# Fitting a minibinder to a KaiC-like domain

The target is a KaiC-like domain-containing protein from a Candidatus Aenigmatarchaeota archaeon: MDILHEGKNNLLIFLGTEDKYMPKIIEVLKSIDPKIKLCYVCVSTTYDDALSEFEFRGIKKKRLFFIDTLTSHYQKHRKTKTCMFVSSPANLNEIQDTMKKAIIEKGCKIVIFDSVSKLLTYTKPHSIIRLAHKIVIENTKTKTIFILLKSDNIPQEENKQLIKDLAMFADKVIDLDASLIL

The starting binder has 74 residues: MTLREIFKEAADEVDGMNPPSYAFKLFLLSLSDPNFNIEKVDKSSIKRYLRKYKKELSDNPEYRKIIDELIKRL

Folding the sequences together gives this model.
């Protein structure tokens, strides 16, 4: 499955279930040319936990650059060459600016946002949708993957609206629960 | 008119349509956002997304006309 087809597919939505999606994401990442640098935006988990999961599953650290939105919200972070820290997951402008900086300075060709649905804990659907518009249009040479989750732990009606509106904007929607139809 | 003003005016026009498209209105507001430098963005990228909305909203000729006008002004 070539979900990373070059050209005009700038935004992909991966729709999954909160407790089941990570093995499918790992499978997708392993199918990507190992020379391609990845940017992973951490909202559902921390940088430390995401890195540990990826290394355990065989994704090499050198392929990865991280944006952590959670750690600095709760505690002081240590400096690292592989992660930029945003002060809060609610600061959507800082997320936007940090993503652009990571893409440019670290040469990331693919961005994985894990997860856009969890931003609903911190902000409203319309703000998240506007963030998505600006990120995708500003970064036309990158392919962005938004992970959206069917989850009991987030506002259900707002999440349904978020999925609907982002699907209209996205180039492709891939249901991770329906297997590898990419 | 600036590109930002053009998109803001279009968002107001979409808001007055029957039925309005909230998704398309929100897209236009994103392009007119002060925190978005529309003058520095590749216009072919904007045109691509406008064409997607044109396809999605094609049942309503008023949306087709607005989108065609926006593409022409870019």
């Amino acid at each position: 499955m070539d979900i990373l087809h070059e050209g005009k597919n700038n935004l992909l939505i991966f729709l999954g279930t909160e407790d089941k999606y990570m093995p499918k994401i790992i499978e997708v990442l392993k199918s990507i040319d190992p020379k391609i640098k990845l940017c992973y935006v951490c909202v559902s988990t921390t940088y430390d936990d995401a890195l540990s999961e990826f290394e355990f599953r065989g994704i090499k650290k050198k392929r990865l650059f991280f944006i952590d939105t959670l750690t600095s919200h709760y505690q002081k972070h240590r400096k690292t060459k592989t992660c930029m820290f945003v002060s809060s997951p609610a600061n959507l402008n800082e997320i936007q600016d940090t993503m652009k900086k990571a893409i440019i300075e670290k040469g990331c060709k693919i961005v994985i946002f894990d997860s856009v649905s969890k931003l609903l804990t911190y902000t409203k659907p319309h703000s998240i949708i506007r963030l998505a518009h600006k990120i995708v249009i500003e970064n036309t040479k990158t392919k962005t993957i938004f992970i959206l989750l069917k989850s009991d732990n987030i506002p259900q009606e707002e999440n349904k609206q978020l999925i609907k509106d982002l699907a209209m904007f996205a180039d492709k929607v891939i249901d991770l629960d329906a297997s590898l139809i990419l | 008119m600036t590109l930002r003003e053009i998109f803001k005016e279009a968002a107001d026009e979409v808001d007055g349509m029957n039925p309005p498209s909230y998704a398309f209105k929100l897209f236009l507001l994103s392009l007119s956002d002060p925190n978005f430098n529309i003058e520095k963005v590749d216009k072919s990228s904007i045109k691509r997304y406008l064409r997607k909305y044109k396809k999605e909203l094609s049942d309503n000729p008023e949306y087709r006309k607005i989108i065609d006008e926006l593409i022409k002004r870019l």

The site is largely helical. The target's Ile129, His133, Val136, Ile137, Met168 and Phe169 offer packing surface, bordered by its charged Lys8, Arg130, Lys134, Asp165 and Asp171. The binder meets it with helices 2 and 3 and the loop between them.

Nothing here has been measured; all structures and effects on binding are model predictions. Each variant is made from the incumbent, the best design so far, and compared with it. Replaced residues are always the binder's.

## Helix 2 and the adjoining loop

Phe27 packs against the target's His133, Ile137 and Phe169, and loop residue Val41 against its Ile137. How do Phe27→Leu and Val41→Glu affect recognition? Predicted recognition suffers badly. Leu27 keeps only His133, and Glu41 finds no steady partner. Both probably cover the hydrophobic surface less well.

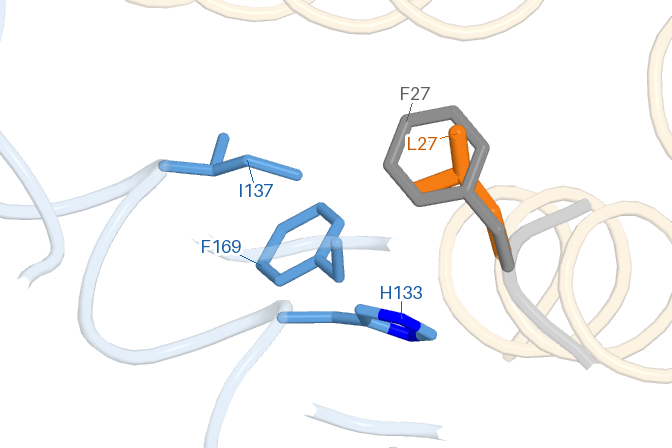
Phe27→Leu, with the old side chain gray, the new one orange and the target's His133, Ile137 and Phe169 blue. Throughout, dashed lines are the polar contacts of just the one model drawn; the text follows the consensus of the predictions, so the two can differ.

Ala23 touches the target's Met168. Should Ala23→Val bind worse than the incumbent? No, it is predicted to bind better, and becomes the incumbent. Valine reaches the target's Asp165 and Phe169 as well, its extra methyl groups plausibly filling space that alanine leaves empty.

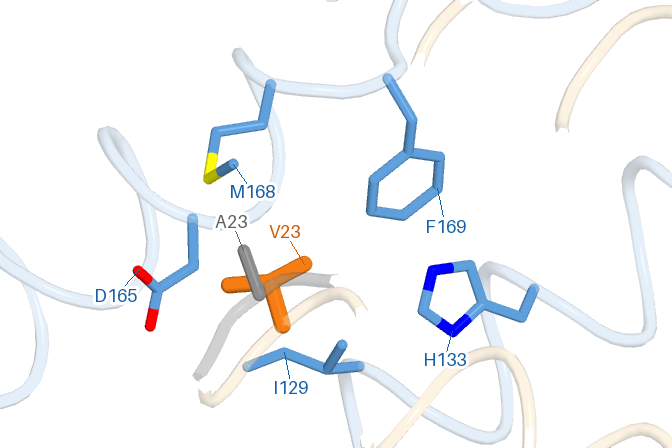
Ala23→Val beside the target's Asp165, Met168 and Phe169.

Val23 now sits against the target's Asp165, Met168 and Phe169, and Phe27 against its His133 and Ile137. Does combining Val23→Ala with Phe27→Ile gain or lose affinity? It loses a great deal of predicted affinity. No reliable binding arrangement emerges, perhaps because two neighboring side chains shrink together.

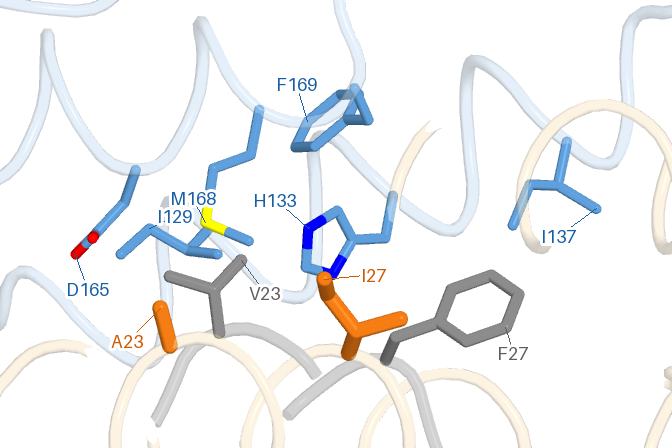
Val23→Ala and Phe27→Ile near the target's His133, Ile137, Met168 and Phe169.

## Around the target's His133 and Met168

On helix 3, Tyr53 hydrogen-bonds to the target's His133 and rests on its Met168 and Phe169; Glu56 also touches Met168. Do Tyr53→Phe and Glu56→Gln make a better binder? No, a worse one by prediction. Gln56 adds a hydrogen bond to Met168's backbone, but Phe53 keeps only Phe169. The missing hydroxyl, which bonded to His133, may be the cost.

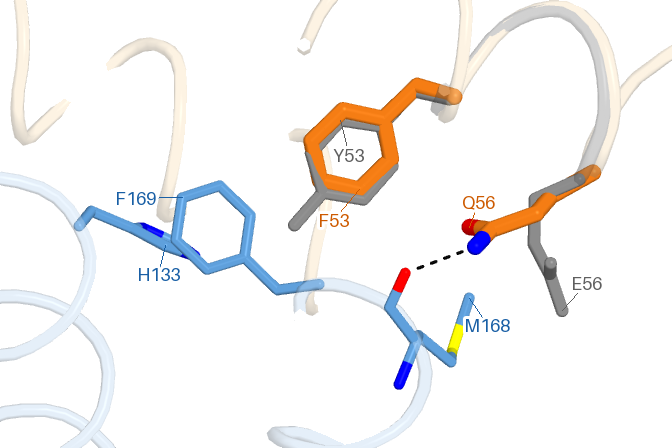
Tyr53→Phe and Glu56→Gln with the target's His133, Met168 and Phe169.

Val23 and Phe27 cover the target's Met168, Phe169, His133 and Ile137 between them. Do Val23→His and Phe27→His reduce affinity? Yes, the predicted drop is large. The complex cannot be modelled with confidence; polar imidazole rings probably suit this mostly nonpolar patch poorly.

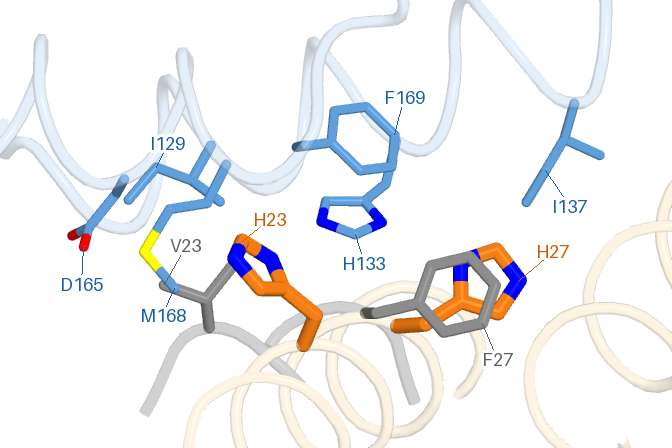
Val23→His and Phe27→His near the target's His133, Ile137, Met168 and Phe169.

Leu31, a helical turn beyond Phe27, shares the target's Ile137 with it. Would Phe27→Gln with Leu31→Ile be a step backward? Yes, computed binding worsens sharply. Again the binder has no dependable placement. Glutamine lacks a flat nonpolar face and isoleucine is less comfortable in helices, so either could contribute.

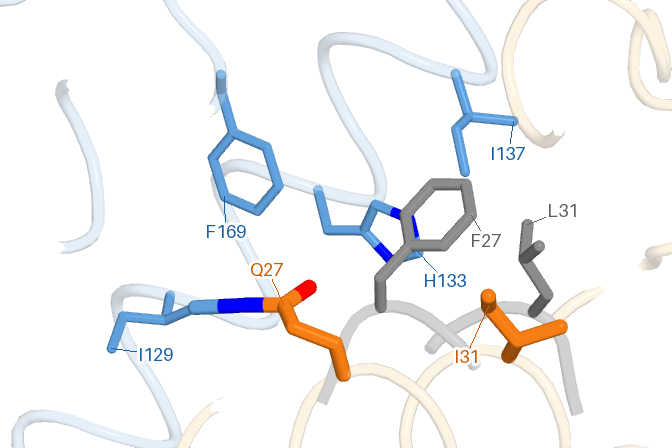
Phe27→Gln and Leu31→Ile near the target's His133, Ile137 and Phe169.

Tyr53 and Glu56 both lean on the target's Met168, with Tyr53 also reaching its His133 and Phe169. What do Tyr53→Ala and Glu56→Asp do to recognition? It is expected to suffer greatly. Ala53 has no lasting contact and Asp56 only grazes Met168, suggesting that the shorter side chains cannot span the gap.

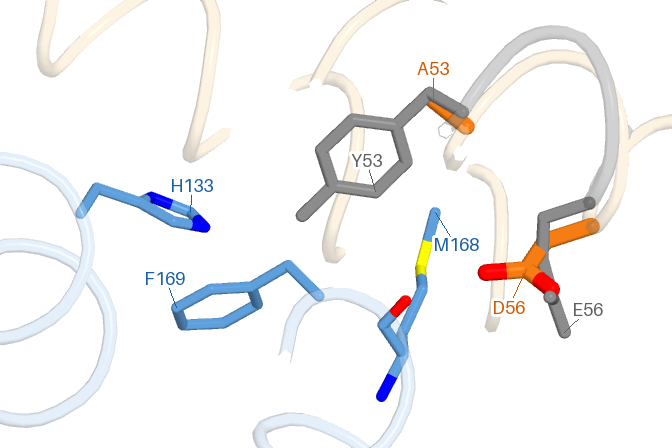
Tyr53→Ala and Glu56→Asp with the target's His133, Met168 and Phe169.

## The loop and the flanking helices

Loop residue Lys40 has no steady contact with the target. Should Lys40→Asn bind worse? No, about the same in the prediction, so the incumbent stays. Asn40 is equally unengaged, which probably explains why losing the charge matters little.

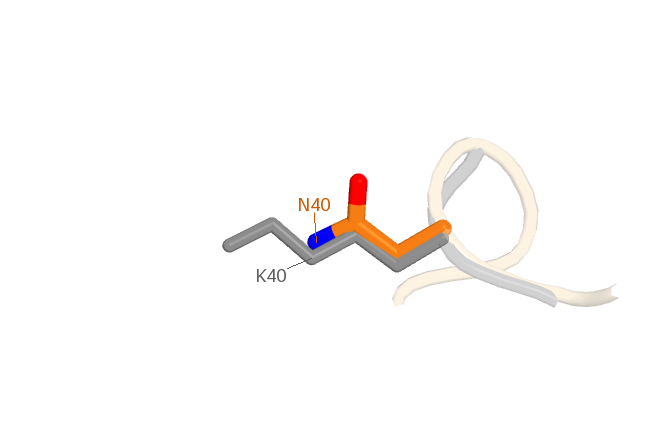
Lys40→Asn, with no target residue near enough to draw.

Lys52 touches the target's Phe169 and forms a salt bridge with its Asp171, while Val23 meets its Asp165, Met168 and Phe169. Does pairing Val23→Ala with Lys52→Tyr gain or lose affinity? The predicted loss is large. Tyr52 packs against Met168 and bonds to its backbone, but the salt bridge goes, as does Tyr53's bond to His133. Ala23 merely brushes His133 and Met168. Undoing the valine replacement likely explains part of the loss.

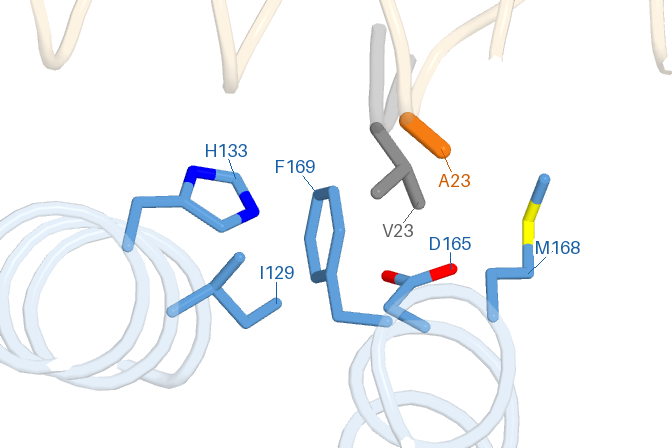
Val23→Ala beside the target's His133, Asp165, Met168 and Phe169.

Leu26, on helix 2, nestles against the target's His126, Ile129 and Arg130. Does Leu26→Phe make a better binder? No, the model rates it worse. Phe26 loses Ile129, and the binder's Val23 and Leu31 slip off the target's Phe169 and Ile137. The rigid ring may fit poorly enough to displace the helix.

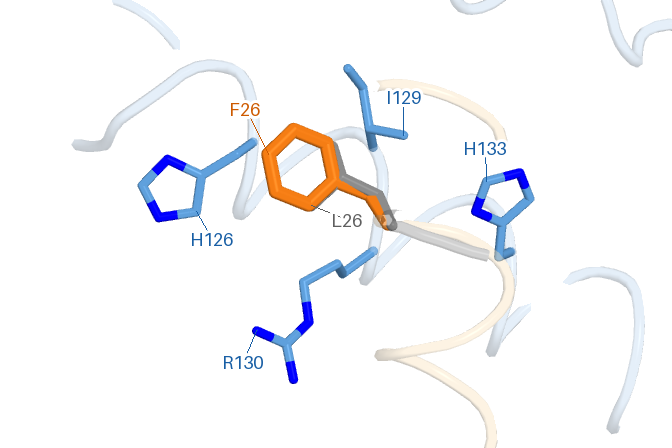
Leu26→Phe among the target's His126, Ile129, Arg130 and His133.

Pro19, early in helix 2, has no steady partner; Tyr49, on helix 3, covers the target's Val136, Ile137 and Phe169. Do Pro19→Arg and Tyr49→Met reduce affinity? No, they raise predicted affinity, and both enter the incumbent. Arg19 touches the target's Gln161 and forms a salt bridge with its Asp165, while Met49 keeps the tyrosine's partners. The new charge pair or methionine's flexible fit could be responsible.

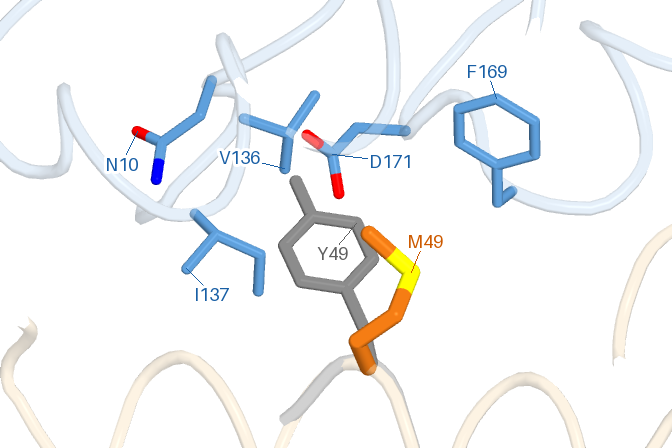
Tyr49→Met against the target's Val136, Ile137 and Phe169.

Phe27 lies on the target's His133 and Ile137, and Leu29 makes a backbone hydrogen bond to its Arg130. Would Phe27→Tyr with Leu29→Glu be a step backward? Yes, predicted binding worsens. Tyr27 retains the packing and adds a backbone hydrogen bond to His133, and Glu29 pairs with Arg130. However, the binder's Arg19 loses Gln161 and Asp165, so local gains may come at the expense of the helix's overall fit.

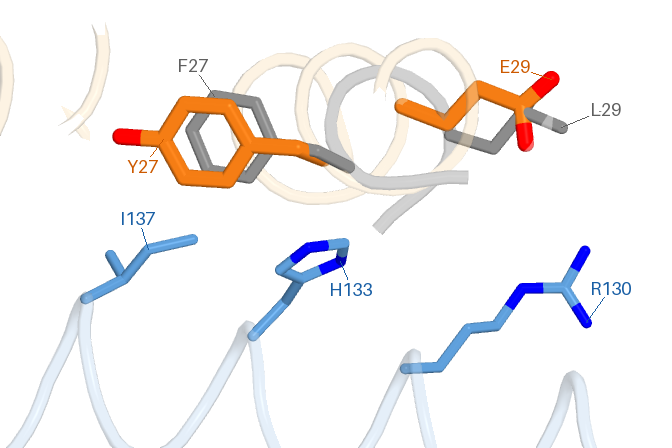
Phe27→Tyr and Leu29→Glu with the target's Arg130, His133 and Ile137.

## Helix 3 and its surroundings

Lys52 rests on the target's Phe169 and pairs with its Asp171. How does Lys52→Glu affect recognition? Predicted recognition looks essentially the same, and lysine stays. Glu52 pairs with the target's Lys8 instead. With both charges nearby, one salt bridge can apparently stand in for another.

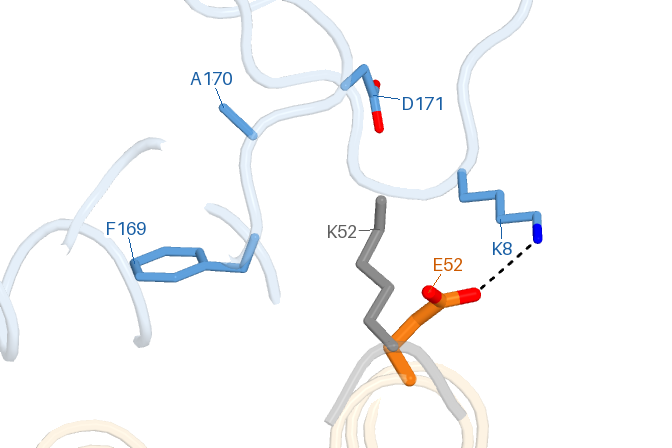
Lys52→Glu near the target's Lys8, Phe169 and Asp171.

Ser45 hydrogen-bonds to the backbone of the target's Ile137, and Glu56 lies against its Met168. Should Ser45→Ala with Glu56→Ile bind worse? No, it is expected to bind better, and becomes the incumbent. Ala45 packs on Ile137 and Ile56 on Met168, while the binder's Val41 reaches the target's Glu138. Matching nonpolar side chains to nonpolar partners plausibly helps, though neither replacement is tested alone.

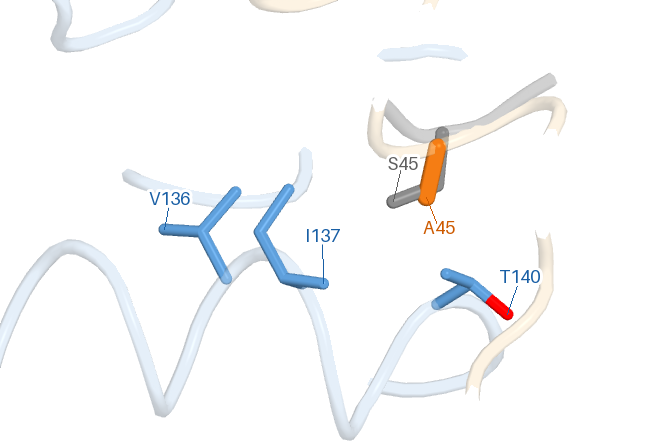
Ser45→Ala beside the target's Val136, Ile137 and Thr140.

Phe27 and Tyr53 converge on the target's His133, one packing and the other hydrogen-bonding; Phe27 also covers its Ile137. Does combining Phe27→Trp with Tyr53→Phe gain or lose affinity? Computed affinity falls steeply. Trp27 loses Ile137, Phe53 scarcely meets His133, and the binder's Met49 leaves the target's Phe169. An oversized ring and a missing hydroxyl may both unsettle the fit.

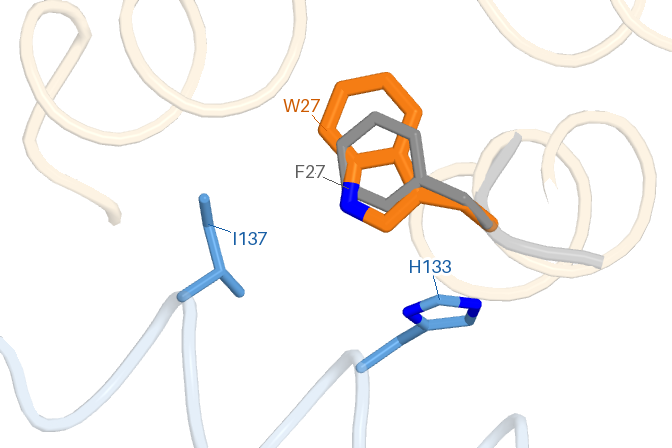
Phe27→Trp with the target's His133 and Ile137.

Arg48 only skims the target's Lys8 and Asn10. Does Arg48→Met make a better binder? No, it is predicted to be much the same, so arginine stays. Met48 makes no steady contact, and there was probably little to lose at this edge.

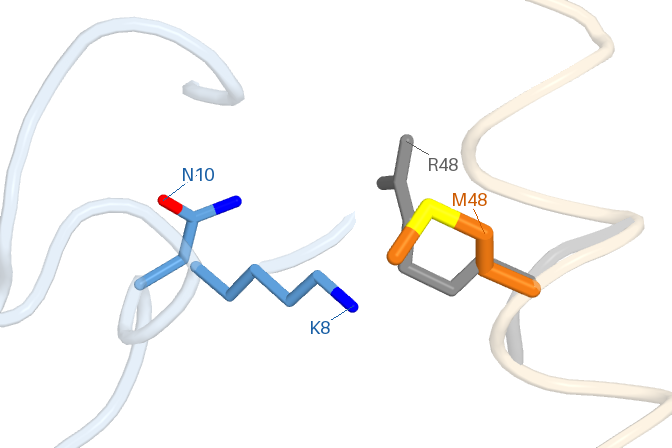
Arg48→Met near the target's Lys8 and Asn10.

## What the target wants

The best design carries Pro19→Arg, Ala23→Val, Ser45→Ala, Tyr49→Met and Glu56→Ile. Its interface is confidently modelled, and it is predicted to bind far better than the start: MTLREIFKEAADEVDGMNRPSYVFKLFLLSLSDPNFNIEKVDKSAIKRMLRKYKKILSDNPEYRKIIDELIKRL

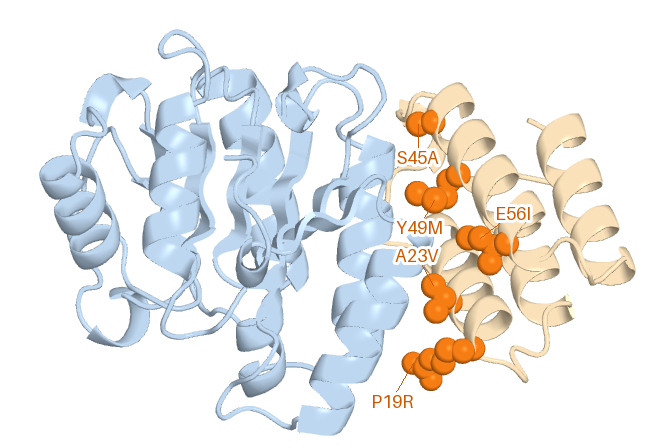
The final complex, with the target pale blue, the binder pale orange and the side chains that differ from the start as orange spheres.

The predictions favor closely fitted nonpolar side chains on helix 2: valine at 23 against the target's Met168 and Phe169, leucine at 26 against its Ile129, and phenylalanine at 27 across its His133 and Ile137. Single replacements support the choices at 23 and 26. Every variant replacing Phe27 fares worse, though each carries a second replacement.

On helix 3, they favor Tyr53 bonding to the target's His133, with nonpolar Ala45, Met49 and Ile56 covering its Ile137, Val136, Phe169 and Met168; this evidence also comes from paired replacements. Charges suit the rim, where the binder's Arg19 meets Asp165, Asp33 meets Arg130 and Lys134, and Lys52 meets Asp171. Binder positions 40, 48 and 52 each tolerate the single replacement tried.

The predictions argue against shrinking Val23, enlarging Leu26, removing Tyr53's hydroxyl or putting polar side chains at 23 and 27. An added hydrogen bond or salt bridge is no guarantee of better predicted binding when contacts elsewhere are lost.